The target, a site-specific integrase from Eubacteriales, presents a surface where exposed hydrophobic side chains sit among charged and polar ones, across helices and an adjoining loop. An antibody Fv has to cover the nonpolar patches while offering partners to the polar groups it takes away from water. All structures and binding effects described here are computed, not measured.

Target sequence: MQLLNEYIEYIKSIRKLTENTVSSYFIDIKKYLTYIENKSINLFESTENDIISYIIELEKNNVSTATISRSISSIKSFYEYLFLNRYIESNISKNIKKPKIEKKRNRYFKFKRNRGFTRFS

Starting Fv: VH: QVQLVQSGAEVKKPGSSVKVSCKASGGSSNYPIGSWVRQAPGQGLEYLGYIVILYGVTNYNEKFKGRVTITADKSTSTAYMELSSLRSEDTAVYYCARGLKDEETGIDSIDVWGQGTMVTVSS VL: DVVMTQSPLSLPVTLGQPASISCRSSQSVQFDEDNNLLNWFQQRPGQSPRRLIYKASTLDSGVPDRFSGSGSGTDFTLKISRVEAEDVGVYYCMQDYHFPWTFGQGTKLEIK

Backbone model:
Amino acid sequence: MQLLNEYIEYIKSIRKLTENTVSSYFIDIKKYLTYIENKSINLFESTENDIISYIIELEKNNVSTATISRSISSIKSFYEYLFLNRYIESNISKNIKKPKIEKKRNRYFKFKRNRGFTRFS
Amino acid sequence: QVQLVQSGAEVKKPGSSVKVSCKASGGSSNYPIGSWVRQAPGQGLEYLGYIVILYGVTNYNEKFKGRVTITADKSTSTAYMELSSLRSEDTAVYYCARGLKDEETGIDSIDVWGQGTMVTVSS
Amino acid sequence: DVVMTQSPLSLPVTLGQPASISCRSSQSVQFDEDNNLLNWFQQRPGQSPRRLIYKASTLDSGVPDRFSGSGSGTDFTLKISRVEAEDVGVYYCMQDYHFPWTFGQGTKLEIK
Repeated sequence: MQLLNEYIEYIKSIRKLTENTVSSYFIDIKKYLTYIENKSINLFESTENDIISYIIELEKNNVSTATISRSISSIKSFYEYLFLNRYIESNISKNIKKPKIEKKRNRYFKFKRNRGFTRFS
Repeated sequence: QVQLVQSGAEVKKPGSSVKVSCKASGGSSNYPIGSWVRQAPGQGLEYLGYIVILYGVTNYNEKFKGRVTITADKSTSTAYMELSSLRSEDTAVYYCARGLKDEETGIDSIDVWGQGTMVTVSS
Repeated sequence: DVVMTQSPLSLPVTLGQPASISCRSSQSVQFDEDNNLLNWFQQRPGQSPRRLIYKASTLDSGVPDRFSGSGSGTDFTLKISRVEAEDVGVYYCMQDYHFPWTFGQGTKLEIK
């Protein structure tokens, strides 16, 4: 929980994402963290398969394609943060793909992974 | 600026263990990663592993196959590296290093280096 | 492990002349379009290493501007525009993208 709050402050204050995006990411990542905690999986030792298993669980529970896509975006953003801050040795979410089959016309603004500011320090 | 002060030189016998300390002083908590690197006489640099001090998360170079343990004491700003089952080829200068946190791009792996600790393993 | 290969390994240079050191990685160390996780360190005789450059091209605080870094992906270069007597030492590149983090073999810079 401390680490999730650290990440949320990062995307809010440094990445300056909108409050709606920040709230959505918090919800998505918290659900994922609860899932792996219930499986007794240490976040810092989690694997690509742990993420895939969660996505399969969402599909089994008939979660919409849009919500699955957003969950993947937020989880990938979170693991990238973990990697950049050296909490994990590799970005295990790098090769996870979003579903792309259902092209529905809606007013939902997609959460895309930004390249971000990657200047100096 | 932060300065890293390591414990003094050690002479050890094969099969024993050594624990090197590294105290940060004059700096801030902006250096959340403690790294350890060694240099055998006349040789290059070899990375051992690191600890993320706040969370106690460690990563070790598999070459050392569970012989290395890195710990930290947040209250004293001190990191430790213990190498067990010492061999003559472990004779080296052991450096601690710290990485600076960049708010936008994450944490640098190695920014500031300690003075080094000579560990000699001989029969 | 990612192998870091430096060239040359020995670099005699006339005082006041430029110097250039190449570093190549066996895998890309580019995180994104703007970030390459590649560092340069200088080790003067009898001293600890000192960071010169991080993220391929960012000069560390207090490092003279005659030092510069460039490159991306797998090919990187450290340049010294005018070598001074205090620049004698061994120069190492290091990648911190693929764990374990690895160093090049070192380049020994000497004044002719």

Binder residues carry H: for the heavy chain or L: for the light chain, and target residues have no prefix. Numbering is sequential along each chain. Each trial mutates the template, the best design so far, and is compared with it.

Trial 1 makes H:Tyr50Phe in CDR-H2, and predicted binding is reduced. The tyrosine lies against Arg86 and hydrogen-bonds to its backbone. Phenylalanine keeps the packing but cannot form the bond, and the pose shifts. The hydroxyl probably helps fix the binder against this target loop.

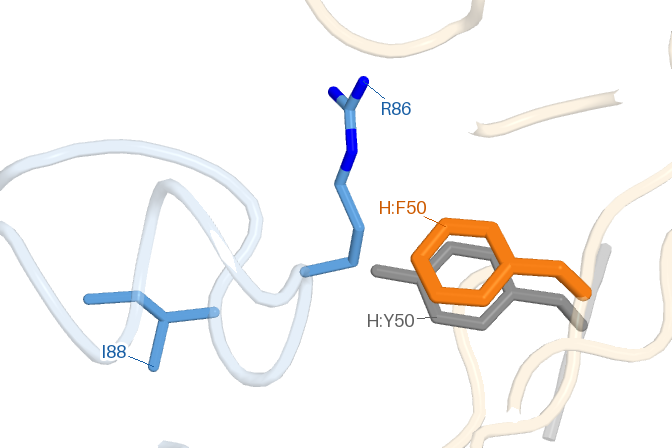
H:Tyr50Phe beside Arg86 and Ile88, with the old side chain gray, the new one orange and target residues blue. Dashes in these pictures mark polar contacts in a single prediction; a bond that most other predictions lack is treated as absent in the text.

In trial 2, the framework mutation L:Tyr54Asp leaves predicted binding essentially unchanged. The tyrosine hydrogen-bonds to the backbone of Ser121, whereas aspartate finds no lasting partner, and several heavy-chain contacts rearrange. This bond to the end of the target chain appears dispensable. The template stays as it is.

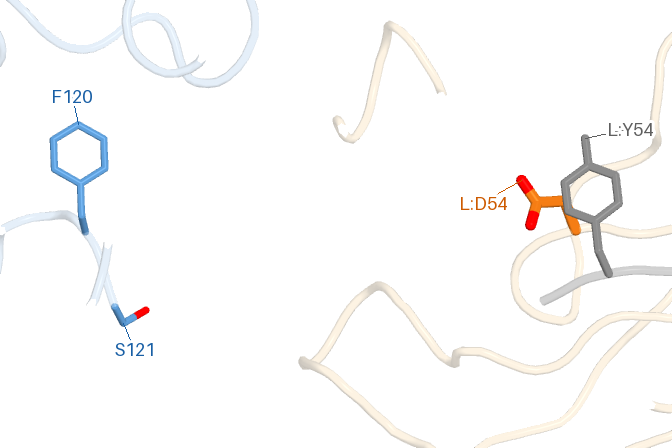
L:Tyr54Asp near Phe120 and Ser121.

Trial 3 pairs H:Tyr55Phe in CDR-H2 with H:Gly106Glu in CDR-H3, and predicted binding is much weaker. In the template, H:Tyr55 rests against Gln2, Leu3 and Tyr87 and hydrogen-bonds to Glu6, while H:Gly106 only grazes Leu84 and Asn85. The variant cannot be placed reliably on the target. Losing the hydroxyl may be costly, as may replacing a flexible glycine with a charged side chain, but the two effects cannot be separated.

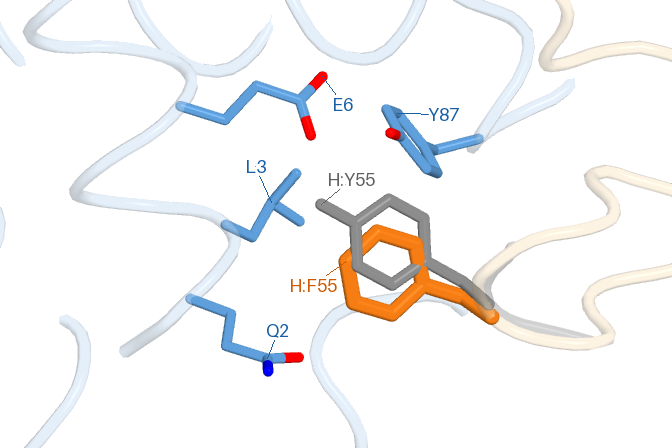
H:Tyr55Phe with Gln2, Leu3, Glu6 and Tyr87.

H:Ser109Asp in CDR-H3 and L:Tyr97Leu in CDR-L3, combined in trial 4, greatly reduce predicted binding. The serine has only marginal contact with Arg86, while the tyrosine lies against Phe83 and hydrogen-bonds to Lys94. No dependable pose emerges for the variant. Leucine lacks both ring and hydroxyl, a plausible cost, though the added aspartate could also be responsible.

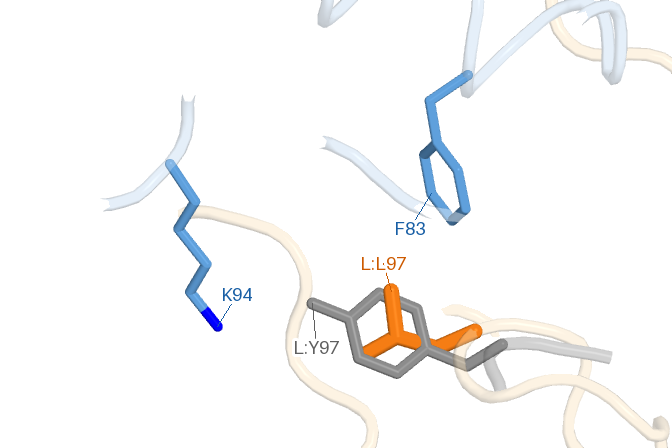
L:Tyr97Leu beside Phe83 and Lys94.

Trial 5 joins L:Leu37His in CDR-L1 to L:Tyr97Arg, and predicted binding is weaker. The leucine sits at the fringe of Arg86, and the tyrosine engages Phe83 and Lys94. The variant's pose is too uncertain to supply new contacts. Arginine would put positive charge near Lys94 and give up aromatic packing, but neither mutation is isolated here.

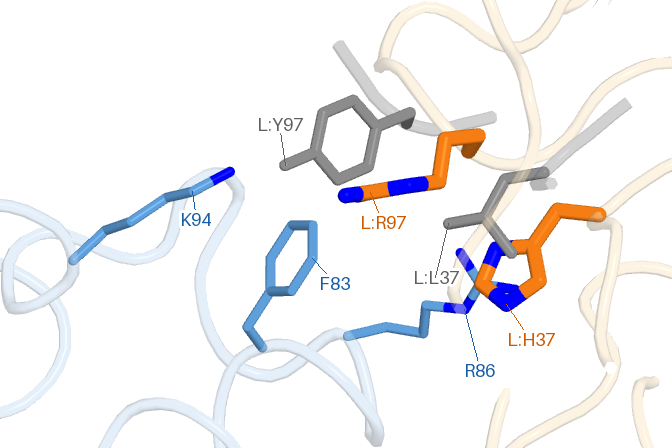
L:Tyr97Arg and L:Leu37His with Phe83, Arg86 and Lys94.

With H:Ile33Thr in CDR-H1 and L:Trp101Asp in CDR-L3, trial 6 leaves predicted binding about the same. Both original side chains press against Arg86. In the shifted pose, threonine only brushes Asn85 and Arg86, while aspartate forms a salt bridge with Arg86. H:Lys101 also reaches Glu6 and Asn85 as other CDR-H3 contacts lapse. New polar interactions may offset the lost packing. Neither mutation is kept.

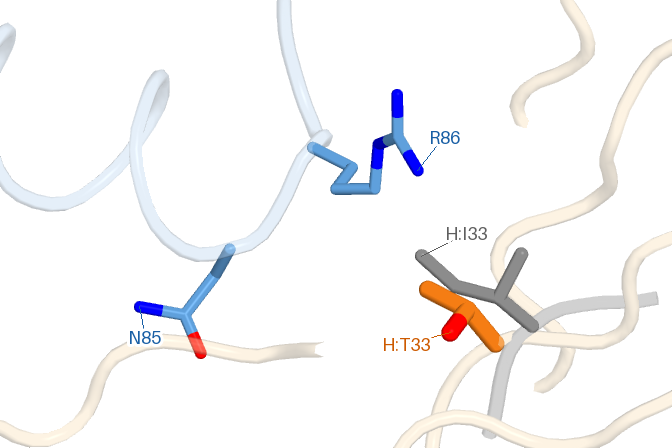
H:Ile33Thr next to Asn85 and Arg86.

Trial 7 introduces L:Lys55His in CDR-L2, with no appreciable change in predicted binding. Neither side chain holds a steady contact with the target, which likely explains the indifference, although some CDR-H3 contacts rearrange. The starting design remains the template.

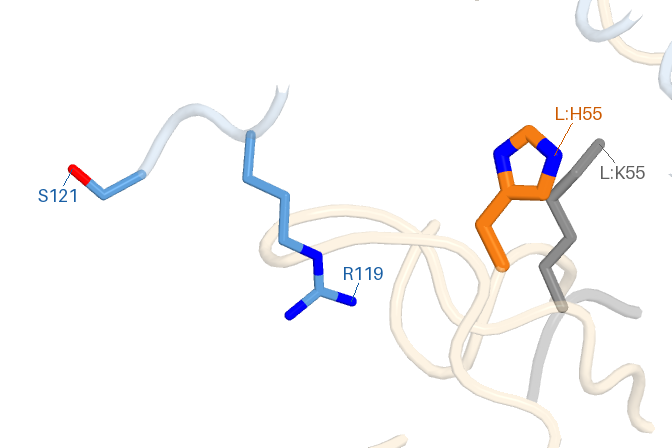
L:Lys55His with Arg119 and Ser121.

H:Tyr55Leu, in trial 8, reduces predicted binding. Leucine still meets Leu3 and Tyr87, but the contact with Gln2 and the hydrogen bond to Glu6 disappear, and the pose moves. Hydrophobic bulk alone seems insufficient here. This fits trial 3, where phenylalanine also lacks a donor for Glu6.

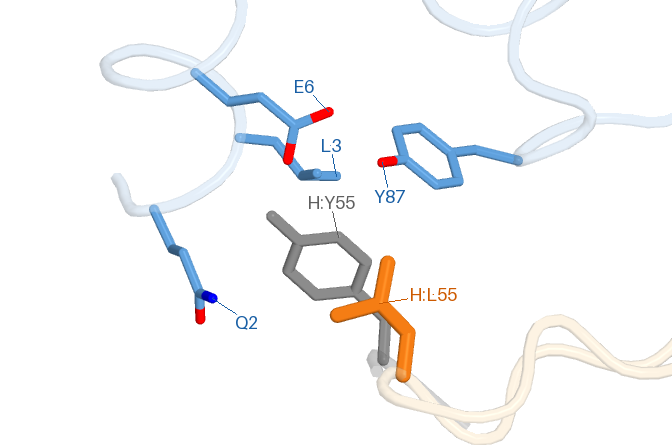
H:Tyr55Leu among Gln2, Leu3, Glu6 and Tyr87.

Trial 9 makes L:Trp101Tyr, and predicted binding is greatly improved. Where tryptophan simply packs against Arg86, tyrosine hydrogen-bonds to it. The pose shifts, bringing H:Tyr55 onto Phe44 and H:Asn59 into a hydrogen bond with Glu89. H:Ile107 trades its backbone bond to Leu84 and its Asn85 contact for packing against Leu84, and H:Glu103 leaves Ile14. A smaller ring with a polar tip may fit the arginine better and let the interface resettle. Polarity is probably not the whole explanation, since aspartate here, paired with H:Ile33Thr, gives no net gain. This variant becomes the template.

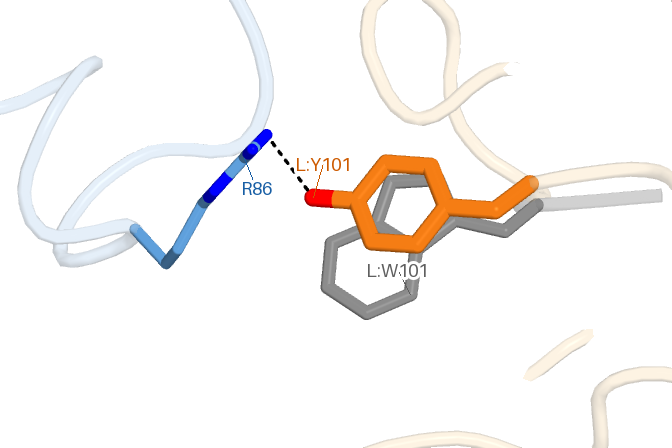
L:Trp101Tyr beside Arg86.

In trial 10, H:Val57Ile in CDR-H2 makes predicted binding stronger. Valine in the current template touches Phe44 and Tyr87, and isoleucine keeps both partners, while L:Phe99 picks up contact with Glu89. The extra carbon plausibly fills the space beside the two target rings more fully. The mutation is carried forward.

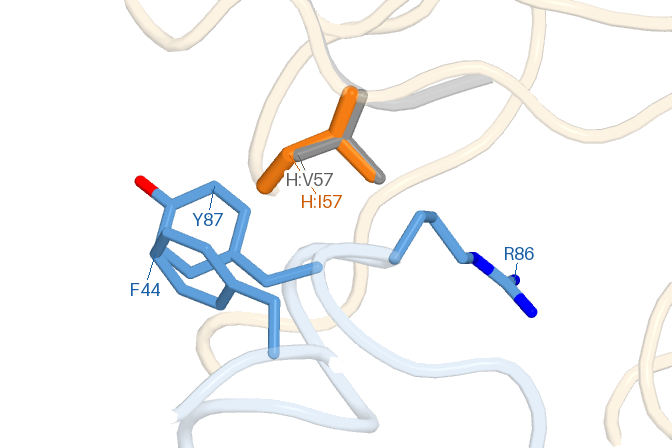
H:Val57Ile with Phe44, Arg86 and Tyr87.

Trial 11 combines H:Gly99Tyr and H:Ile107Phe in CDR-H3, and predicted binding is improved. Tyrosine lies against Arg86 where glycine has no stable contact, and phenylalanine settles on Leu84, which isoleucine only skims in the template. H:Asp108 exchanges its backbone hydrogen bonds to Leu84 and Arg86 for a salt bridge with Arg86, and L:Tyr101 adds packing against that arginine. Fuller coverage of both target residues may explain the gain, though neither mutation can be credited alone. Both enter the template.

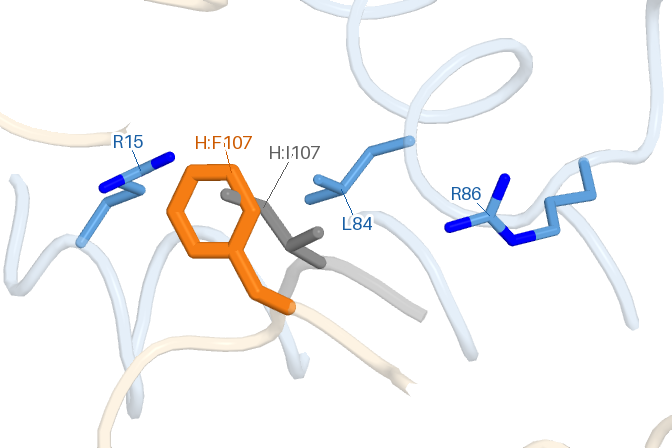
H:Ile107Phe with Arg15, Leu84 and Arg86.

H:Phe107Pro follows in trial 12, and predicted binding is weaker. Proline still contacts Leu84, but H:Asp108 loses its salt bridge and packing with Arg86, and H:Lys101 loses its hydrogen bond to Asn85. In return, H:Asp108 regains a backbone bond to Arg86 and H:Glu104 meets Ile14. Proline's constrained backbone may reshape the loop at its neighbours' expense, and phenylalanine is retained.

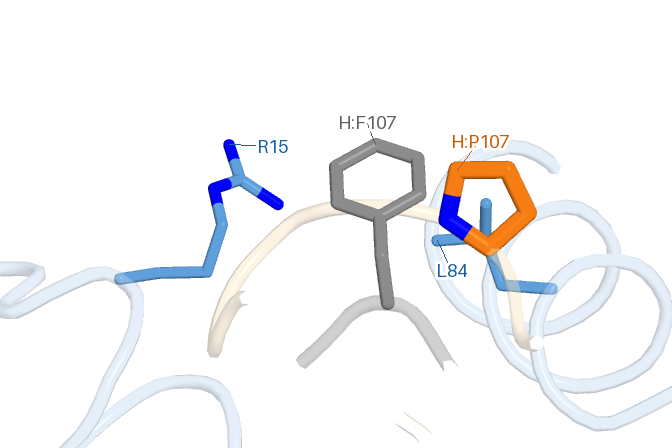
H:Phe107Pro near Arg15 and Leu84.

Trial 13 couples H:Tyr99Leu with L:Phe31His in CDR-L1, reducing predicted binding. Leucine preserves contact with Arg86, although H:Asp108 stops packing there and gains a backbone hydrogen bond to it. L:Phe31 spans Glu80, Phe83 and Leu84, whereas histidine adds a hydrogen bond to Glu80 but no longer reaches Phe83. Lost packing may outweigh the new bonds, with either mutation contributing. Neither is adopted.

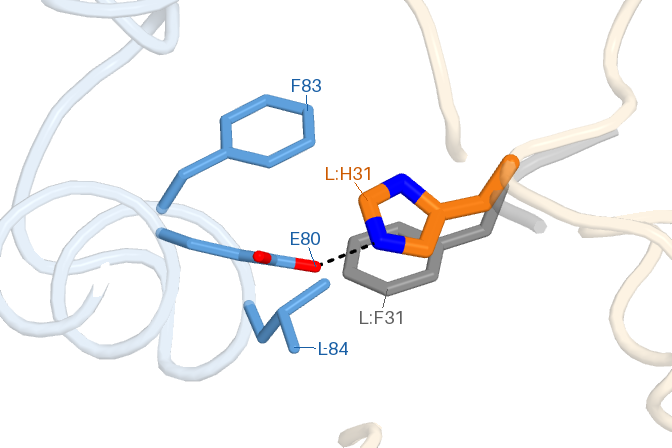
L:Phe31His beside Glu80, Phe83 and Leu84.

Trial 14 applies L:Leu37His alone, and predicted binding is far weaker. Both side chains make only glancing contact with Arg86, so the contacts do not explain the loss. A rigid polar ring might disturb the binder's own packing around the arginine. The same mutation may have contributed in trial 5, though that template is different.

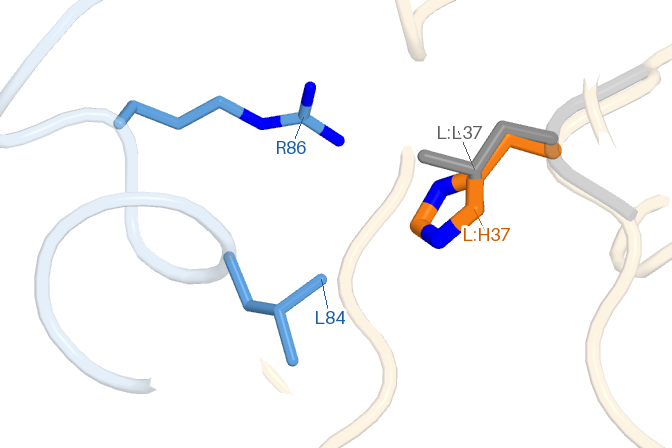
L:Leu37His near Leu84 and Arg86.

The best design overall is the trial 11 variant, carrying L:Trp101Tyr, H:Val57Ile, H:Gly99Tyr and H:Ile107Phe. Its predicted binding is much stronger than that of the starting Fv, and its interface is modelled with confidence.

Final Fv: VH: QVQLVQSGAEVKKPGSSVKVSCKASGGSSNYPIGSWVRQAPGQGLEYLGYIVILYGITNYNEKFKGRVTITADKSTSTAYMELSSLRSEDTAVYYCARYLKDEETGFDSIDVWGQGTMVTVSS VL: DVVMTQSPLSLPVTLGQPASISCRSSQSVQFDEDNNLLNWFQQRPGQSPRRLIYKASTLDSGVPDRFSGSGSGTDFTLKISRVEAEDVGVYYCMQDYHFPYTFGQGTKLEIK

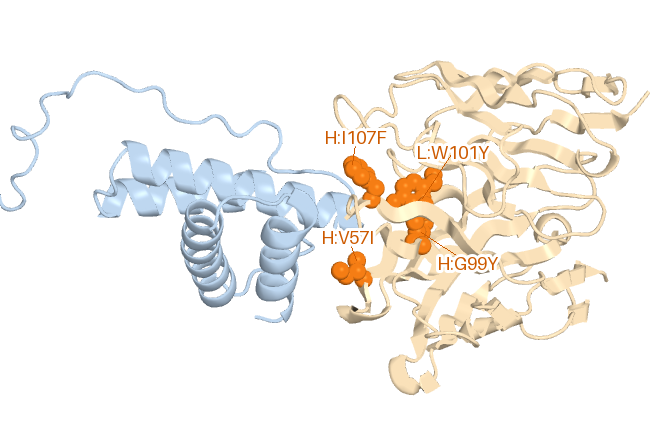
The whole final complex, with the target pale blue, the binder pale orange and side chains that differ from the start as orange spheres.

The predictions favor a binder that surrounds Arg86 with rings and oxygen-bearing partners. Tyrosines at H:50 and L:101 supply both packing and hydrogen bonds, and each is supported by a single mutation. H:Ile33 and H:Tyr99 add cover, while L:Asp96 and H:Asp108 form modelled salt bridges that no trial tests directly.

Around that centre, they favor H:Tyr55 to reach Glu6 while covering Leu3 and Tyr87, and H:Ile57 against Phe44 and Tyr87. Aromatic side chains at H:107, L:31 and L:97 appear to suit the Phe83 and Leu84 patch, although that evidence comes mostly from paired mutations. L:54 and L:55 tolerate the replacements tried. The changes to avoid, on these predictions, are removing the hydroxyl at H:50, replacing the tyrosine at H:55, putting proline at H:107, and putting histidine at L:37, however little that position seems to touch the target.